Researcher: The target is a DUF3617 domain-containing protein from Paracoccaceae: MRAALILTLALMASGASAQSLYDGTWTYLDASSCRPGSDAVIRVTGSEIRYYESLCRLSNPVPVRDMGATLYDAECAGEGDTWQHRLMLMRTEEGQLLQLTPGRAQLLNACPADSPAEAPGK

The starting nanobody, with both chains numbered sequentially, is: QVQLAESGGGLVQPGGSLRLSCSASGGYLLVSDVGWYRQAPGKQRELVASIRGGLSGTTNYADSVKGRFTISRDNVEKRVYLEMNNLKPEDTAVYYCNAYLGTRDYWGQGTQVTVSS

Structure prediction before any mutation:
Amino acid sequence: MRAALILTLALMASGASAQSLYDGTWTYLDASSCRPGSDAVIRVTGSEIRYYESLCRLSNPVPVRDMGATLYDAECAGEGDTWQHRLMLMRTEEGQLLQLTPGRAQLLNACPADSPAEAPGK
Amino acid sequence: QVQLAESGGGLVQPGGSLRLSCSASGGYLLVSDVGWYRQAPGKQRELVASIRGGLSGTTNYADSVKGRFTISRDNVEKRVYLEMNNLKPEDTAVYYCNAYLGTRDYWGQGTQVTVSS
Repeated sequence: MRAALILTLALMASGASAQSLYDGTWTYLDASSCRPGSDAVIRVTGSEIRYYESLCRLSNPVPVRDMGATLYDAECAGEGDTWQHRLMLMRTEEGQLLQLTPGRAQLLNACPADSPAEAPGK
Repeated sequence: QVQLAESGGGLVQPGGSLRLSCSASGGYLLVSDVGWYRQAPGKQRELVASIRGGLSGTTNYADSVKGRFTISRDNVEKRVYLEMNNLKPEDTAVYYCNAYLGTRDYWGQGTQVTVSS
């Protein structure tokens, strides 16, 4: 019973461990922008990133050796459209999230742990 | 949908000035990285000026326009401007606004700037 539970947990964790490093609510601005419905706030949960009016699913994680970063395929949808690109996430030593897409780099600040990013502010 | 609109293009003599304006439907240029690009016939589109979104607000300019062009963002009017001074014939091009939001680029239709002697 206990060994089977541990084995099951390990199997489920092995495919998603890199994504959980980036989980959280993040803002392009400062912490005062961490309000429900803010267009400055994104949420990373497992293999999904929720942006203002769009969602990306992340797949095929590739850890970047010795960088604390993970490269993904991103499949995104929003506003009646779909698109796809590569995407890299990295945690900085200051606790920020670096998001890279082709030709772009954006640095986001962490929202407080009790952030209402998932609250019904819509 | 986010849609961008440029305005302020036109015909001007060398040494003249123009101010381009970019606005977005939905009003979200504050958090976007915004750039002005230009493309002359037969040439590749090139970055002219950019302003980072968020707290940074850092600006960058192509060497060919430094000291003559200024990019700025008005958070009340929700617009990004390109002030173009001391215009030269080499500045003749279609100017495009670009905004990067939600990992997606948005482009305007472009506005023609013609500097003719």

Modeller: Every structure and binding outcome here is computed, not measured.

Researcher: What's the binding outcome of Y100F/G102I/D105G in CDR3?

Modeller: A large predicted reduction. Without its hydroxyl, F100 loses the hydrogen bond to target T101, and G105 gives up the salt bridge to target R104. I102 packs against target Y51 and H85, but the binder's T103 loses its packing on the first and its hydrogen bond to the second.

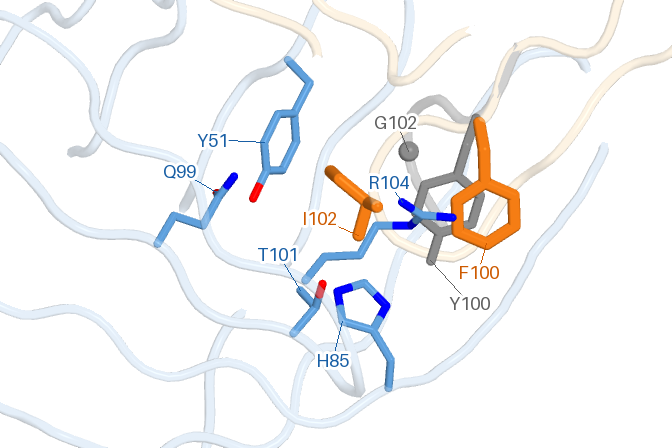
G102I and Y100F near target Y51, H85, T101 and R104, with the old binder overlaid on the new pose, old side chains gray, new ones orange and target residues blue. Each close-up shows one of several predicted models, with close polar atoms joined by dashes; the text follows the consensus of the predictions, so the two can differ.

Researcher: With Y28F/R52A, would the binder hold on more firmly?

Modeller: Yes, more firmly in the prediction, so this becomes the incumbent. In CDR1, F28 only grazes target D39, where tyrosine rested against it. In CDR2, alanine removes a faint contact with target A105. These contacts don't explain the gain.

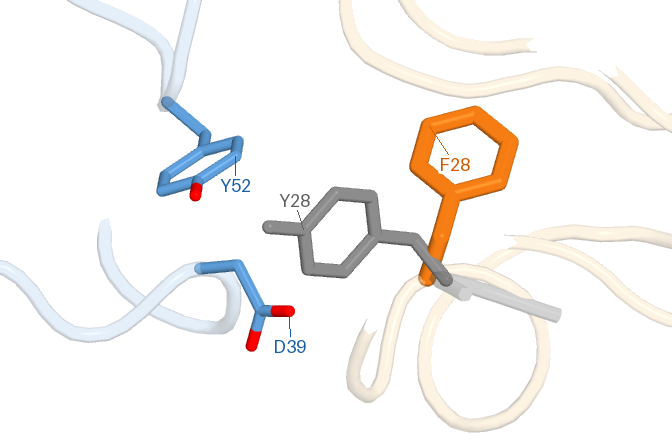
Y28F beside target D39 and Y52.

Researcher: Tell me what D33E/Y100F/G102D/R104H does to affinity.

Modeller: It lowers predicted affinity. The binder's R104 forms salt bridges with target E79 and D81, whereas the shorter, mostly neutral histidine hydrogen-bonds only to D81. F100 again loses the bond to target T101. E33 pairs with target R104 and D102 hydrogen-bonds to target Y28, apparently without making up the loss.

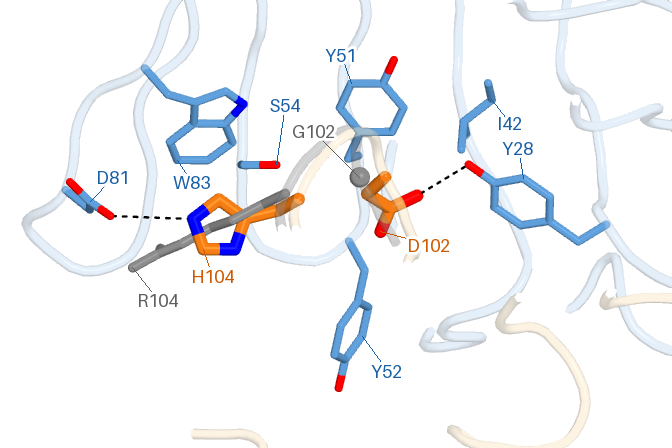
R104H and G102D among target Y28, Y51, D81 and W83.

Researcher: Would ordering G54L/D105E give me a better binder?

Modeller: No, a far worse one is expected. L54 in CDR2 settles against target L29, but E105 loses the salt bridge to target R104 despite keeping its charge, so side-chain length may matter. The binder's N98 and Y100 also lose their hydrogen bonds to target R104 and T101, respectively.

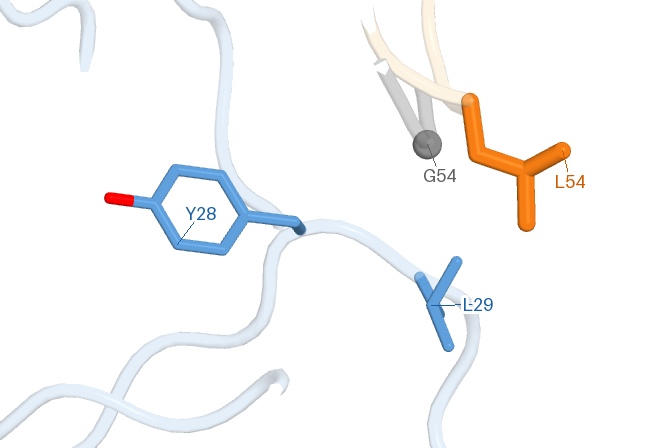
G54L beside target Y28 and L29.

Researcher: D33E/L55W/T103Q: good idea or bad idea for binding?

Modeller: Bad idea; modelled binding drops sharply. Each new residue finds a partner: E33 pairs with target R104, W55 leans on target L107, and Q103 hydrogen-bonds to target Y51 and Q99. But threonine's side-chain bonds to target W83 and H85 go, as do those from the binder's N98 and Y100. New contacts can come at the expense of existing ones.

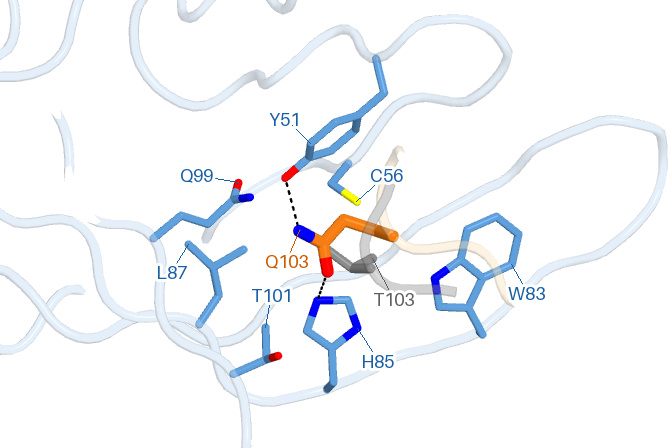
T103Q among target Y51, C56, W83, H85 and Q99.

Researcher: How does G27F/L55I/G102S/R104H come out for binding?

Modeller: With a steep predicted reduction. F27 covers target L29, D39 and A40, S102 meets target Y51, and I55 makes little contact. H104 still lies against target D81 and W83, but loses arginine's salt bridges and its hydrogen bond to the target G78 backbone. Losing that charge pairing plausibly contributes.

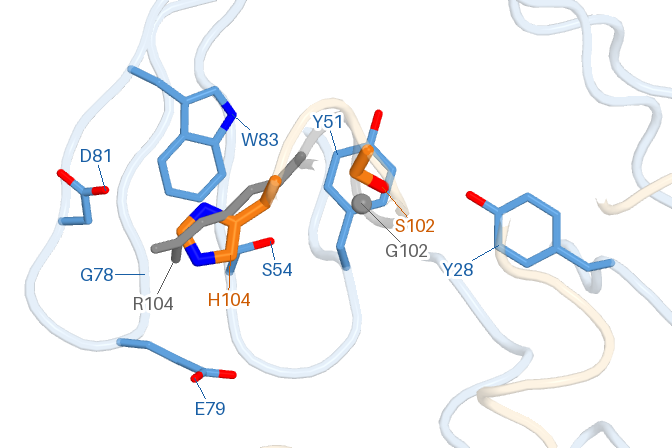
R104H and G102S near target Y51, E79, D81 and W83.

Researcher: Would G54I/N98T/R104L tighten the hold on the target?

Modeller: No, the modelled hold is much weaker. L104 still touches target E79 and W83, but a hydrocarbon cannot pair with acids. T98 loses asparagine's hydrogen bond to target R104, and I54 adds little. The binder's T103 also loses hydrogen bonds to the target strand carrying W83 and H85.

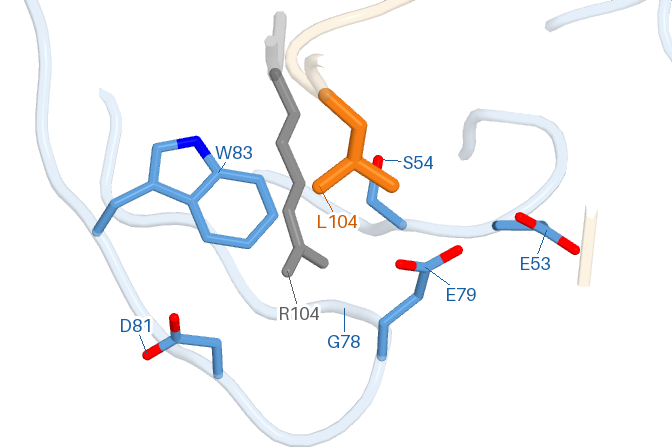
R104L near target E53, E79, D81 and W83.

Researcher: What does F28D/Y100H/L101Q/Y106F do to affinity?

Modeller: It lowers it, by the prediction. D28 puts a negative charge beside target D39, which probably repels it. Q101 gives up leucine's packing on target Y28, and F106 lacks the hydroxyl that bonded to target E79. H100 hydrogen-bonds to target R104 but no longer engages target T101 or Q106.

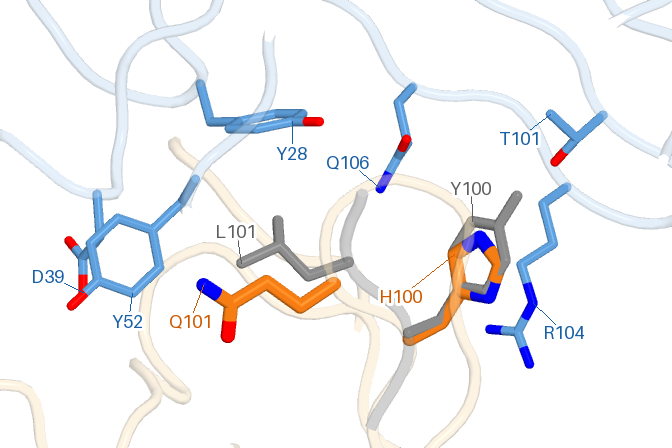
Y100H and L101Q near target Y28, D39, T101 and R104.

Researcher: Would I get a better binder by ordering L101D/D105Y?

Modeller: No, it is predicted to be far worse, with no reliable placement on the target. The mutations put a charge where leucine rests on target Y28 and remove an acid paired with target R104. Either could hurt, but the new contacts can't be read.

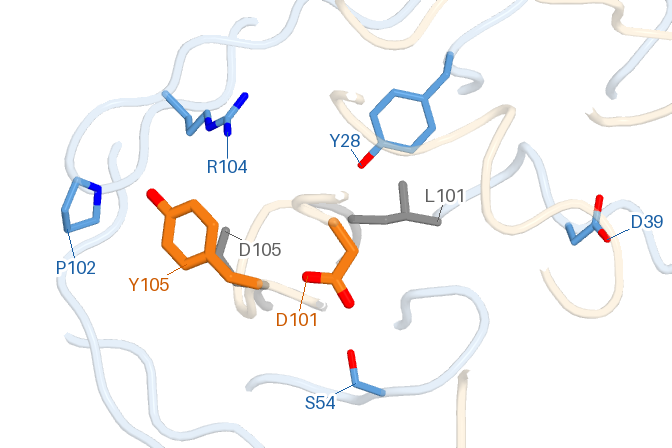
L101D and D105Y with target Y28, D39 and R104.

Researcher: Is F28N/Y100W/T103L a good or bad idea?

Modeller: Good idea; predicted affinity rises, and this is the new incumbent. N28 offers target D39 a hydrogen bond from an uncharged amide. W100 spreads its larger ring over target H85, T101 and R104, so tyrosine's hydrogen bond is evidently dispensable. L103 nestles against target Y51, L87 and Q99, with backbone bonds to target W83 and H85. The binder's D33 also pairs with target R104. Better nonpolar packing may help, though no single mutation can take the credit.

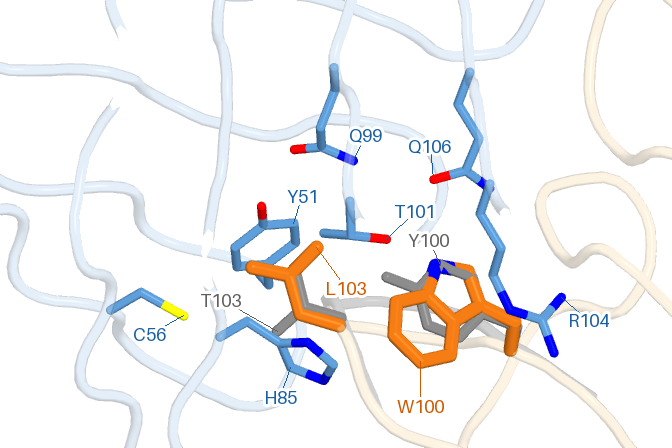
T103L and Y100W among target Y51, H85, Q99, T101 and R104.

Researcher: What's the outcome for binding with N28K/V31W?

Modeller: A predicted reduction. K28 moves to target Y52 instead of pairing with target D39, and asparagine's hydrogen bond is lost. W31 keeps valine's packing on target Y28, L29 and A40 and bonds to D39 itself, but loses a backbone bond to target Q106. The contacts give no clear reason for the drop.

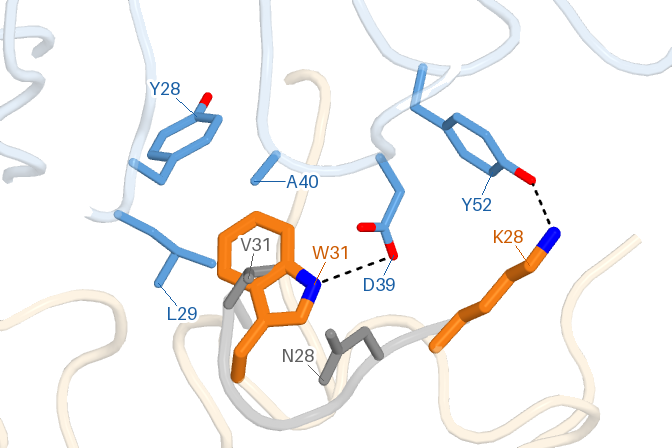
V31W and N28K near target Y28, L29, D39, A40 and Y52, with the old binder overlaid on the new pose.

Researcher: Would the binder grip more firmly with G26I/L30V/L55N/R104Y?

Modeller: No, far less firmly in the model. Y104 packs on target W83 and hydrogen-bonds to target D81, but cannot reproduce arginine's salt bridge. I26 and V30 offer little, while N55 meets target L29. The binder's D33 loses its pairing with target R104, and its V31 loses the backbone bond to target Q106.

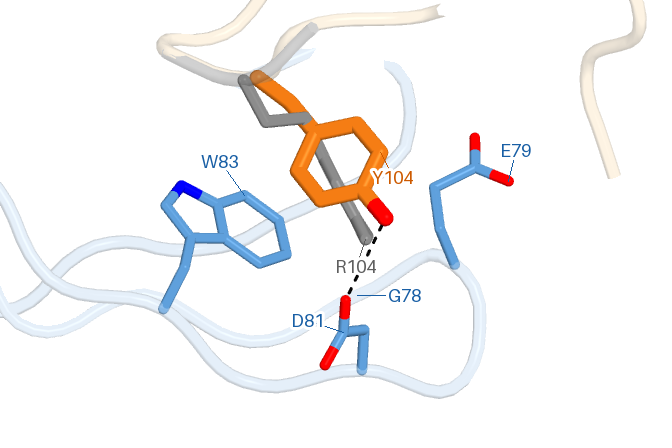
R104Y beside target E79, D81 and W83.

Researcher: Tell me the effect of D33T/L55P/L103P/Y106W on affinity.

Modeller: Predicted affinity falls steeply, and no trustworthy pose emerges. The incumbent's L103 makes backbone bonds to target W83 and H85, and proline, lacking a backbone NH, could disrupt those. The mutant also removes the acid paired with target R104 and the hydroxyl bonded to target E79, so the cause remains uncertain.

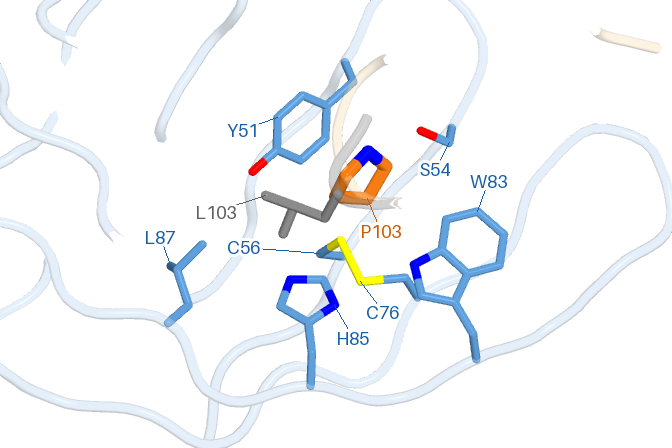
L103P with target Y51, W83, H85 and L87.

Researcher: Would ordering L30R/V31I/S32M/V34T improve on the incumbent?

Modeller: Yes, a better binder is expected, and it takes over as incumbent. In CDR1, R30 lies against target L29, which leucine only brushed. I31 keeps the packing on target Y28, L29 and A40 with a slightly larger side chain, though the backbone bond to target Q106 goes. M32 and T34 make no lasting target contact. In CDR3, L101 regains target Y28, and L103 trades its backbone bond to target H85 for packing. A snugger overall fit is a plausible reading.

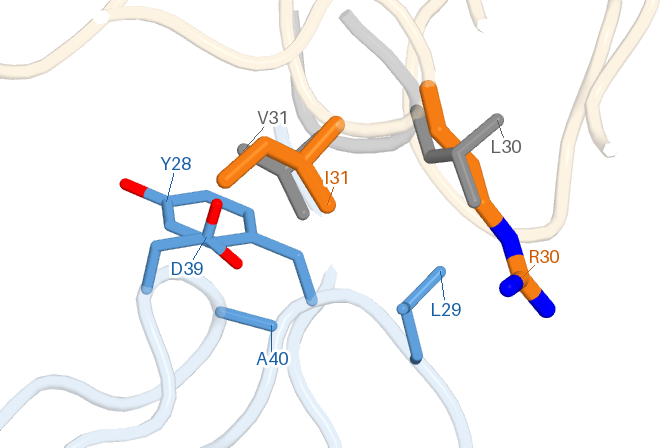
V31I and L30R near target Y28, L29, D39 and A40.

Researcher: N28F/I31L/L55I/L103T: good or bad for binding?

Modeller: Bad; computed binding drops a long way. F28 cannot hydrogen-bond to target D39, L31 loses target Y28, and I55 leaves target L29. The smaller T103 touches target C56 but no longer reaches target L87. The binder's W100 also loses target H85, and its G102 bonds to target Q106 instead of W83.

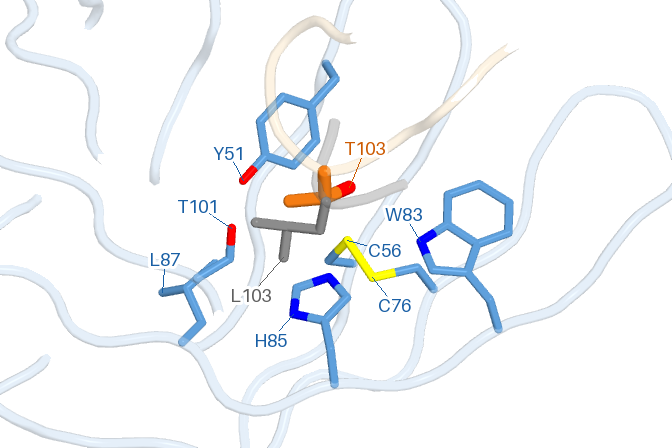
L103T among target Y51, C56, W83, H85 and L87.

Researcher: What's the binding outcome of W100E/G102I/R104I?

Modeller: A large predicted reduction, without a dependable pose. The mutant removes the ring covering target H85, T101 and R104, and the arginine paired with target E79 and D81. It also adds bulk at a glycine whose backbone bonds to target W83. Any of these could be responsible.

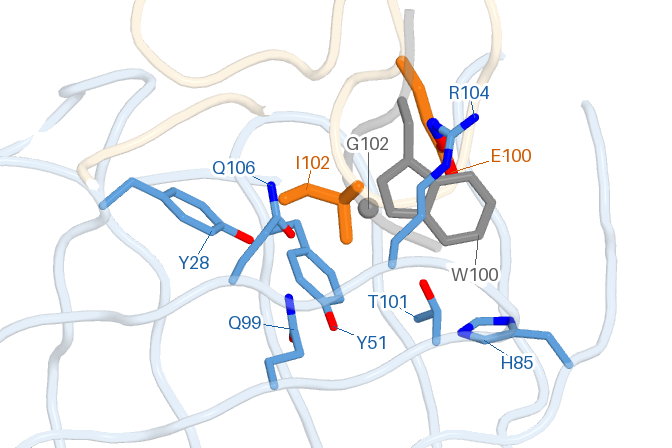
G102I and W100E with target Y51, H85, T101 and R104.

Researcher: With L55Y/R104L, would the hold be firmer?

Modeller: No, it is predicted to be much weaker, and the binder's position is uncertain. Leucine at 104 cannot form the salt bridges to target E79 and D81, while tyrosine replaces the leucine resting on target L29. Their effects can't be separated.

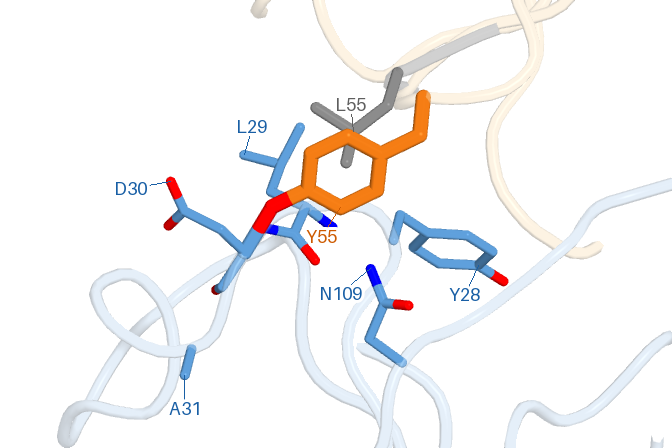
L55Y with target Y28, L29, D30 and N109.

Researcher: Which design comes out best overall?

Modeller: The one carrying Y28N/L30R/V31I/S32M/V34T/R52A/Y100W/T103L. Its predicted binding is far better than the starting design's, and its modelled interface is confident: QVQLAESGGGLVQPGGSLRLSCSASGGNLRIMDTGWYRQAPGKQRELVASIAGGLSGTTNYADSVKGRFTISRDNVEKRVYLEMNNLKPEDTAVYYCNAWLGLRDYWGQGTQVTVSS

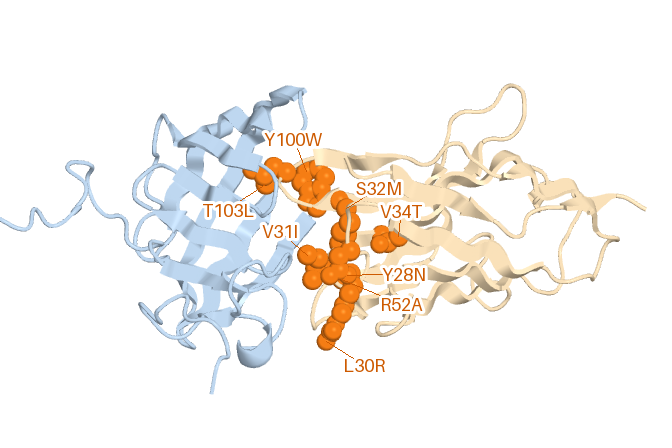
The final complex, with the target pale blue, the binder pale orange and side chains that differ from the start as orange spheres.

Researcher: What does this target want from a binder?

Modeller: The predictions favor a CDR3 that combines nonpolar packing with matched charges. The binder's W100 supplies a broad ring over target H85, T101 and R104, its L101 rests on target Y28, and its L103 fits against target Y51, H85 and L87. The backbone at 102 and 103 bonds to target W83.

Around that core, the binder's R104 pairs with target E79 and D81, and its Y106 hydrogen-bonds to E79. The target's own R104 is met by the binder's D33, D105 and N98. In CDR1, the predictions favor a neutral hydrogen-bonding residue at 28 facing target D39, and a medium-sized branched hydrophobe at 31 against target Y28, L29 and A40.

They argue against replacing the binder's L55, G102, R104 or D105, since every mutant that did so fared worse. They also discourage an acid at 28 or 101 and proline at 103. All these mutations came in combinations, so the preferences at individual positions remain inferences.